# Fitting a nanobody to a DUF6894 domain protein

The site on this target, a DUF6894 domain-containing protein from Hyphomicrobiales, posed a problem of mixed chemistry. Nonpolar side chains from its strands and helices lay beside loops rich in aspartate, glutamate and glycine. Covering such a surface removes water from both kinds of group, which benefits hydrocarbon but can be costly for a carboxylate.

Target sequence: MPRYYFNTRLDDELIADPDGEELRDPDRAWEVARAMIRELLKTEGGGDALLSAIIEVTDDEGEIVLEFPFAEAILDMPDESTTRH

Starting nanobody: EVQLVESGGGVVQPGGSLRLSCAASGFLSRFNRLYWYRQAAGIERELIASITSGGRTAYVDSVKGRFTISRDNSENTMYLQMNSLRAEDTGLYYCTAFELRLEGPVVLRFNRYWGQGTLVTVSS

Residues were numbered sequentially along each chain, without an antibody numbering scheme. All structures and outcomes were computed predictions, and binding was never measured. Each variant was built from and compared with the current lead, initially the starting nanobody.

## 1. R112D

The CDR3 replacement R112D ranked far worse than the start. Binder R112 had held no steady contact with the target, and the variant could not be placed reliably, so no lost interaction explained the result. Exchanging a positive charge for a negative one near an acidic surface may have introduced repulsion.

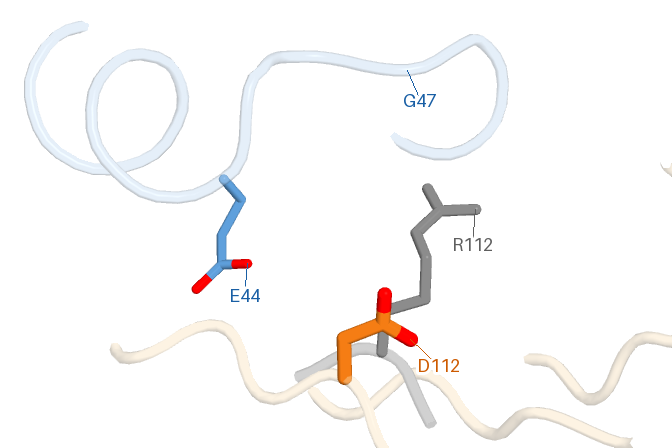
Binder R112D beside target E44 and G47, with the old side chain gray, the new one orange and target residues blue. Each close-up shows one of several predicted models, with close polar atoms joined by dashes; a bond that most other predictions lack is treated as absent in the text.

## 2. L108Y

With L108Y in CDR3, the nanobody underperformed in silico. The leucine had rested against M36 and L40 in a target helix, whereas the tyrosine variant had no dependable binding geometry. A larger ring tipped with a hydroxyl probably suited this nonpolar surface less well.

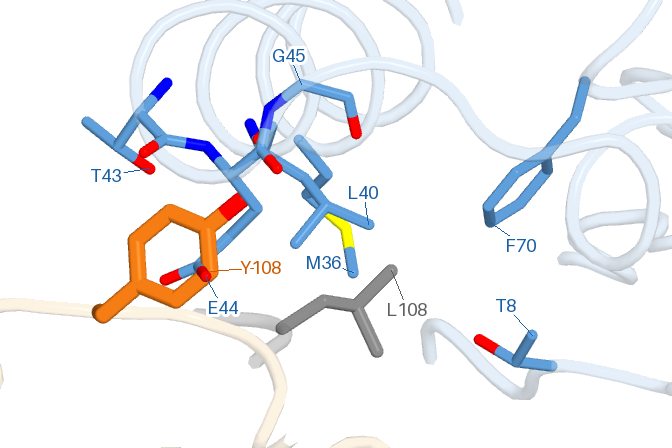
Binder L108Y laid onto the earlier design's pose, near target T8, M36, L40 and F70.

## 3. S53Y and P105D

Combining S53Y in CDR2 with P105D in CDR3 had a strongly negative predicted effect. Binder S53 had lain against target E13, while binder P105 had only grazed target E21. The new complex was too uncertain to interpret, and this comparison could not separate the two replacements.

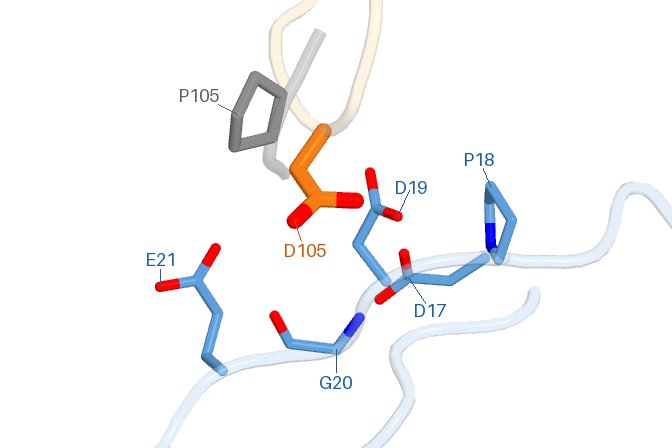
Binder P105D overlaid on the earlier design's pose, beside target residues D17 through E21.

## 4. L100F and V106I

A variant carrying L100F and V106I in CDR3 ranked far worse. Binder L100 had nestled among target L10, I15 and L50, and binder V106 among target F6, E21, V32 and M36. No trustworthy arrangement emerged afterward. Both replacements stayed nonpolar but added volume, suggesting crowding at one or both positions.

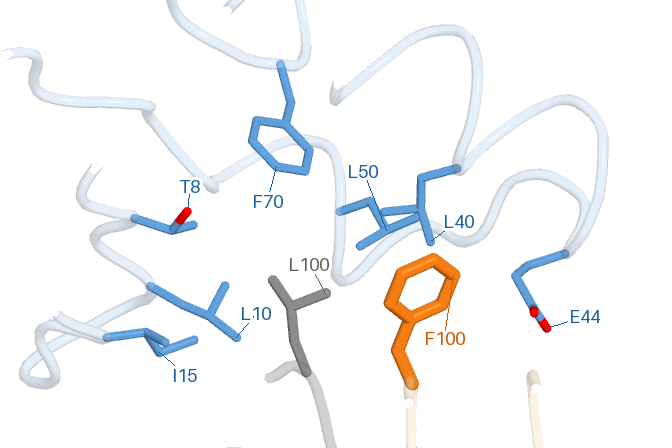
Binder L100F laid onto the earlier design's pose, among target L10, I15, L40 and L50.

## 5. R33K

R33K in CDR1 outperformed the start in silico and became the current lead. The arginine had formed a salt bridge with target D11 and a hydrogen bond to target S52. Lysine, also positive, preserved the salt bridge but gave up the hydrogen bond. These contacts suggested why it was tolerated without explaining why it ranked higher.

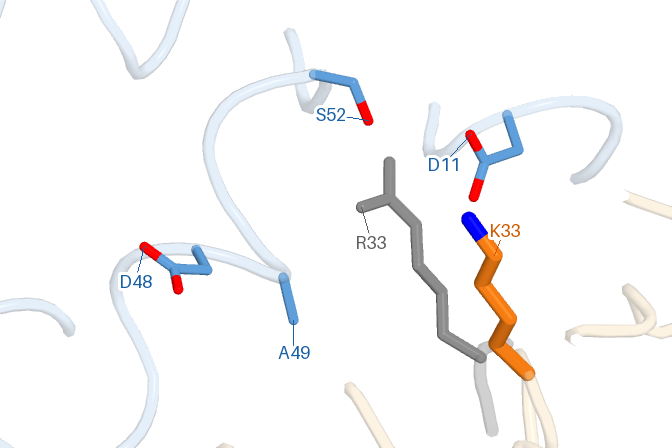
Binder R33K with target D11, D48, A49 and S52.

## 6. R56S and R109I

The predicted effect of R56S in CDR2 together with R109I in CDR3 was negative. Before and after, binder position 56 merely brushed target D12, as position 109 did target L40. Elsewhere, binder F98 lost its packing against target L50. That loss, or the reduced positive charge facing an acidic target, may have mattered, but neither replacement was isolated.

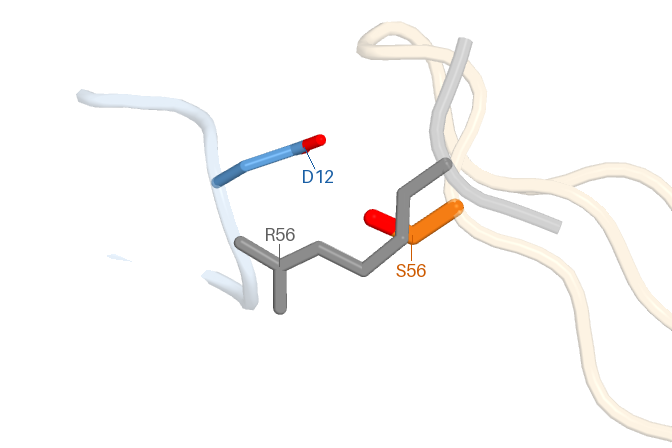
Binder R56S beside target D12.

## 7. F110Y

In CDR3, F110Y underperformed by a wide margin in silico. The phenylalanine had lain across target L40, G45 and G46, and with tyrosine the nanobody's placement became uncertain. Tyrosine differs only by a hydroxyl, which may have found neither room nor a hydrogen-bonding partner at the tip of the ring.

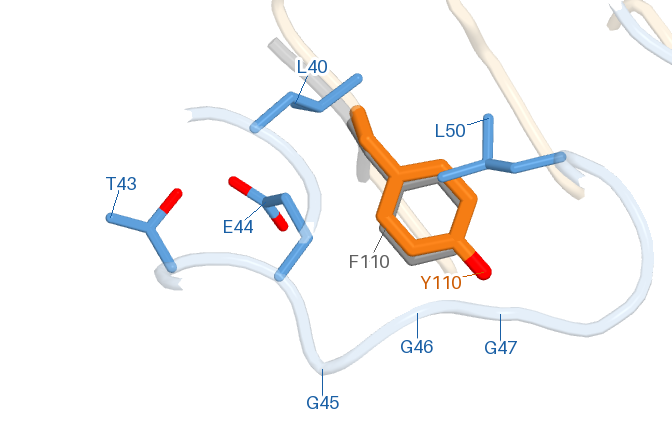
Binder F110Y near target L40, L50 and the stretch from T43 to G47.

## 8. S53Y and F110S

Pairing S53Y with F110S left the ranking essentially unchanged, and the current lead was retained. Binder position 53 traded a hydrogen bond to target E13 for packing against the same residue. Binder position 110 traded its packing on target L40, G45 and G46 for a hydrogen bond to target E44. Serine's small size perhaps let its hydroxyl find a partner where tyrosine's could not, although the two replacements might also have offset each other.

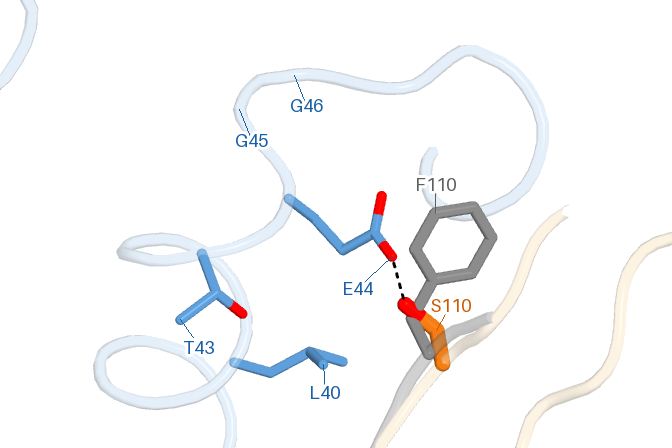
Binder F110S with target L40, T43, E44, G45 and G46.

## 9. P105D

On its own, P105D ranked far worse than the current lead. The proline had made only glancing contact with target E21, yet the aspartate variant gave no reliable complex. Repulsion from that glutamate was one plausible cause, and loss of proline's restraint on the CDR3 backbone was another. This replacement could therefore have accounted for the result of variant 3.

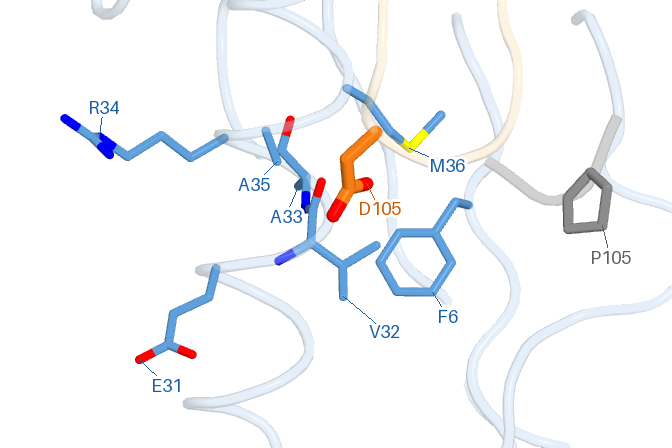
Binder P105D overlaid on the earlier design's pose, with target F6 and E31 through M36.

## 10. N32S

The CDR1 replacement N32S had a negative predicted effect. Asparagine had both hydrogen-bonded to target E13 and leaned against target L10, but the shorter serine kept only the hydrogen bond. Binder F98 also lost contact with target L50, and binder L100 with target L10. The asparagine thus appeared to support the neighboring nonpolar packing as well as its polar partner.

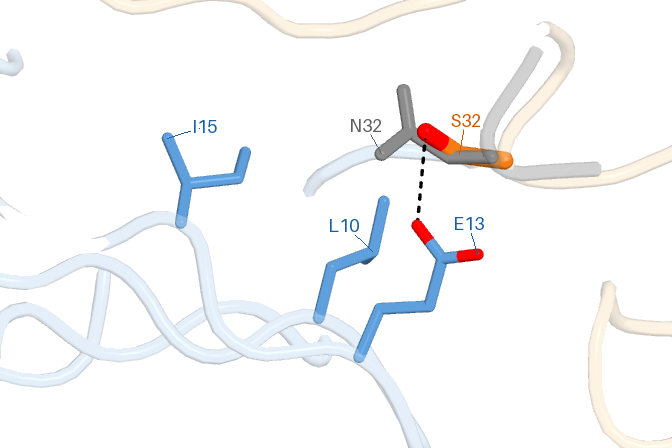
Binder N32S beside target L10, E13 and I15.

## 11. K33Y

Introducing K33Y made the design rank far worse. The lysine had been paired with target D11, and no credible docking geometry was obtained with tyrosine. A neutral ring cannot form the salt bridge that lysine and arginine had both supplied, which suggested a need for a flexible, positive side chain here.

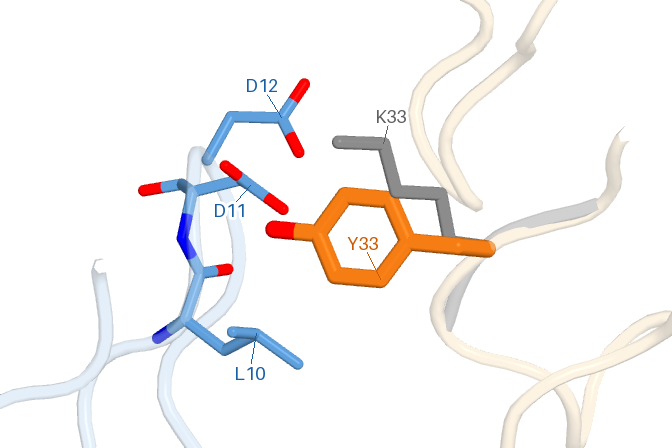
Binder K33Y laid onto the earlier design's pose, near target L10, D11 and D12.

## 12. L102R and R109K

Together, L102R and R109K in CDR3 outperformed the current lead in silico, and both were carried forward. Binder L102 had simply rested against target D17. Arginine kept that contact, packed against target P18 and formed salt bridges with target D17 and D19. Binder position 109 remained at the fringe of target L40. Charge pairing with the acidic loop was the likelier explanation, though the gain belonged to the pair of replacements.

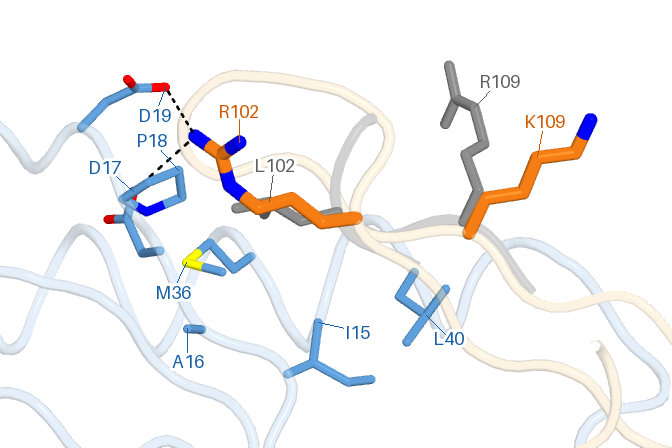
Binder L102R and R109K with target I15 through D19, M36 and L40.

## 13. K33R

K33R, which restored the starting residue, had a positive predicted effect and entered the current lead. Where lysine had paired only with target D11, arginine bridged target D11 and D48, packed against A49 and hydrogen-bonded to S52. Binder F98 gained contact with target G46, while binder T52 lost a hydrogen bond to target D12 and binder L100 lost contact with target L40.

Arginine's broad guanidinium group can engage several partners at once, which may explain the gain. Because variant 5 had favored lysine, the preference appeared to depend on the rest of the binder.

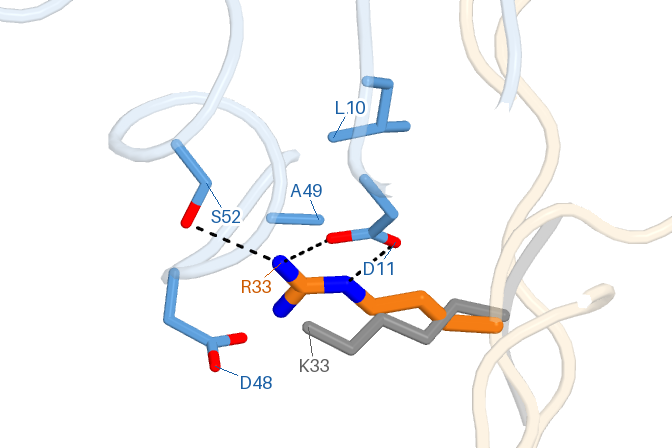
Binder K33R among target L10, D11, D48, A49 and S52.

## 14. Y35W

The variant with Y35W in CDR1 ranked far worse. Tyrosine's hydrogen bond to target D48 gave way to tryptophan packing against target A49. Binder R33 lost its own contact with that alanine, binder F98 lost target G46, and binder R112 lost a hydrogen bond to the backbone of target G45. The bulkier indole seemed to unsettle its neighbors in addition to removing a polar link.

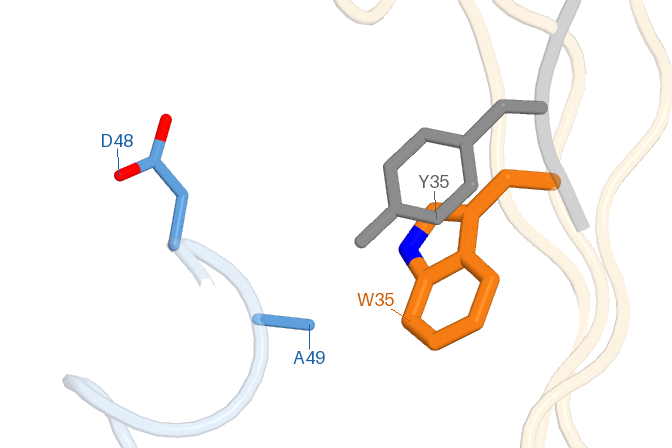
Binder Y35W beside target D48 and A49.

## 15. R102N

For R102N, the predicted effect was strongly negative. The arginine had paired with target D17 and D19 and lain against P18, whereas the asparagine variant could not be positioned with confidence. Short, polar and neutral, asparagine probably offered neither arginine's charge and reach nor the packing of the earlier leucine.

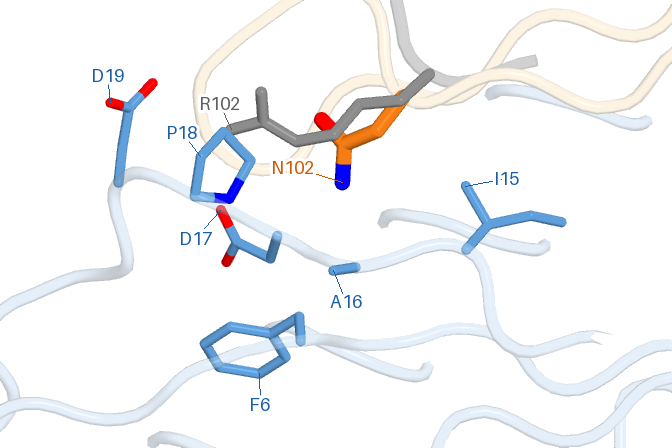
Binder R102N near target F6 and I15 through D19.

## 16. L100V

L100V underperformed heavily in silico. The leucine had spanned target L10, I15 and L50, and the valine variant yielded no well-defined complex. Valine is shorter and branches closer to the backbone, so it may have left this nonpolar patch unfilled. With variant 4, this hinted at a narrow size preference, although phenylalanine had been tested only alongside another replacement.

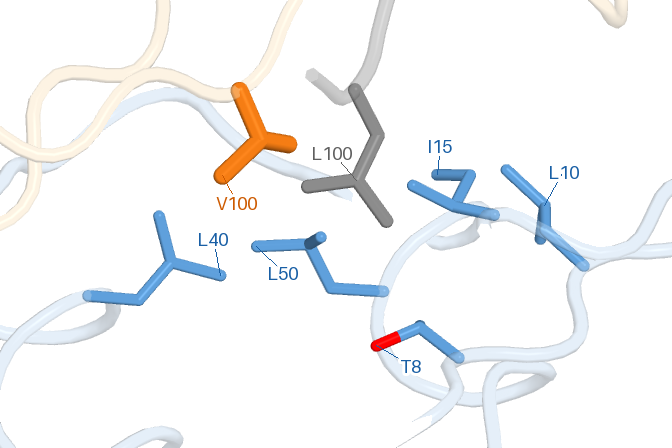
Binder L100V overlaid on the earlier design's pose, among target T8, L10, I15, L40 and L50.

## 17. Y35A

With Y35A, the design ranked worse. The hydrogen bond to target D48 disappeared, and alanine made no lasting contact. Binder T52 gained a hydrogen bond to target D12, but binder R33 lost target A49, and binder F98 lost target L10 and G46. Alanine and tryptophan both lack tyrosine's hydroxyl, and the milder penalty here suggested that a gap was easier to accommodate than extra bulk.

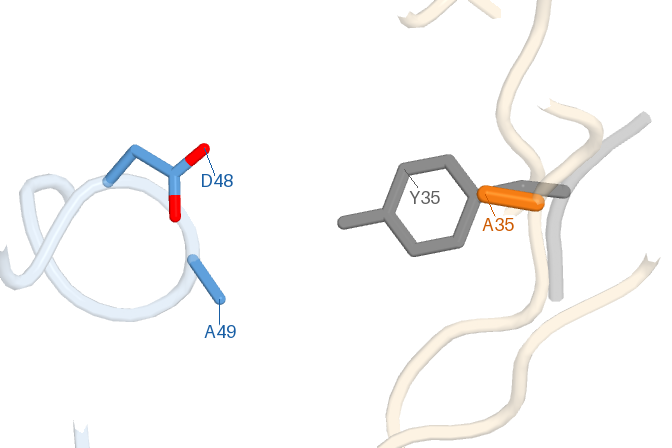
Binder Y35A with target D48 and A49.

## 18. F110Y

Tested again on the current lead, F110Y had a large negative predicted effect. The phenylalanine now lay against target L40, L50 and the loop from T43 to G46, and tyrosine once more left the binding mode unresolved. The same result in a different background strengthened the inference that a hydroxyl on this ring fitted poorly.

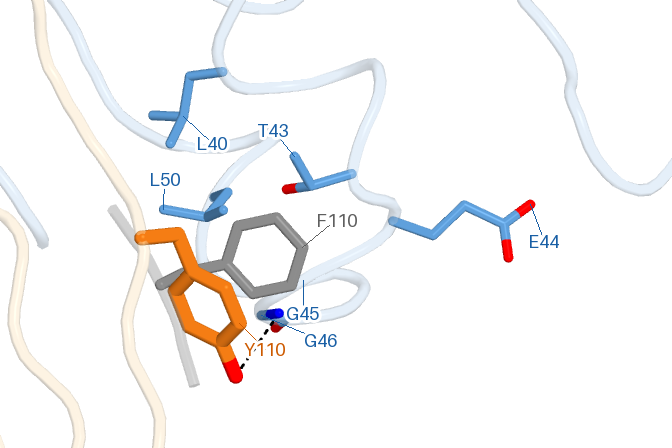
Binder F110Y among target L40, T43 through G46 and L50.

## What the predictions favored

The best design overall was variant 13, which differed from the start only by L102R and R109K. It ranked far better than the starting nanobody, and its interface was predicted with moderate confidence.

Final sequence: EVQLVESGGGVVQPGGSLRLSCAASGFLSRFNRLYWYRQAAGIERELIASITSGGRTAYVDSVKGRFTISRDNSENTMYLQMNSLRAEDTGLYYCTAFELRREGPVVLKFNRYWGQGTLVTVSS

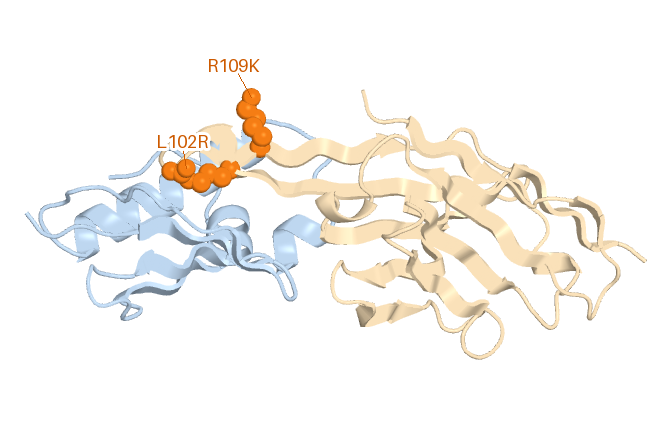
The whole final complex, with the target pale blue, the binder pale orange and the side chains changed by L102R and R109K as orange spheres.

The predictions favored a closely fitted nonpolar center supplied by CDR3. Binder F98 and L100 covered the patch around target L10 and L50, while binder V106, L108 and F110 followed the helix bearing target V32, M36 and L40. Leucine was preferred at binder positions 100 and 108, and phenylalanine over tyrosine at 110, although serine there was tolerated alongside S53Y.

Around that center, the favored binder met the target's carboxylates with positive charges and hydrogen bonds. Binder R102 paired with target D17 and D19, and binder R56 with target D11. Binder position 33 called for a cation, with arginine preferred in the final setting. Binder N32 and S53 hydrogen-bonded to target E13, binder Y35 to target D48, and binder R112 to the backbone of target G45 and G46.

On the binder, the predictions argued against aspartate at 105 or 112, tyrosine at 33, 108 or 110, shorter side chains at 32, 100 or 102, and either tryptophan or alanine at 35. They favored nonpolar side chains of matching size and shape, bordered by long, positively charged ones that reached the acidic loops.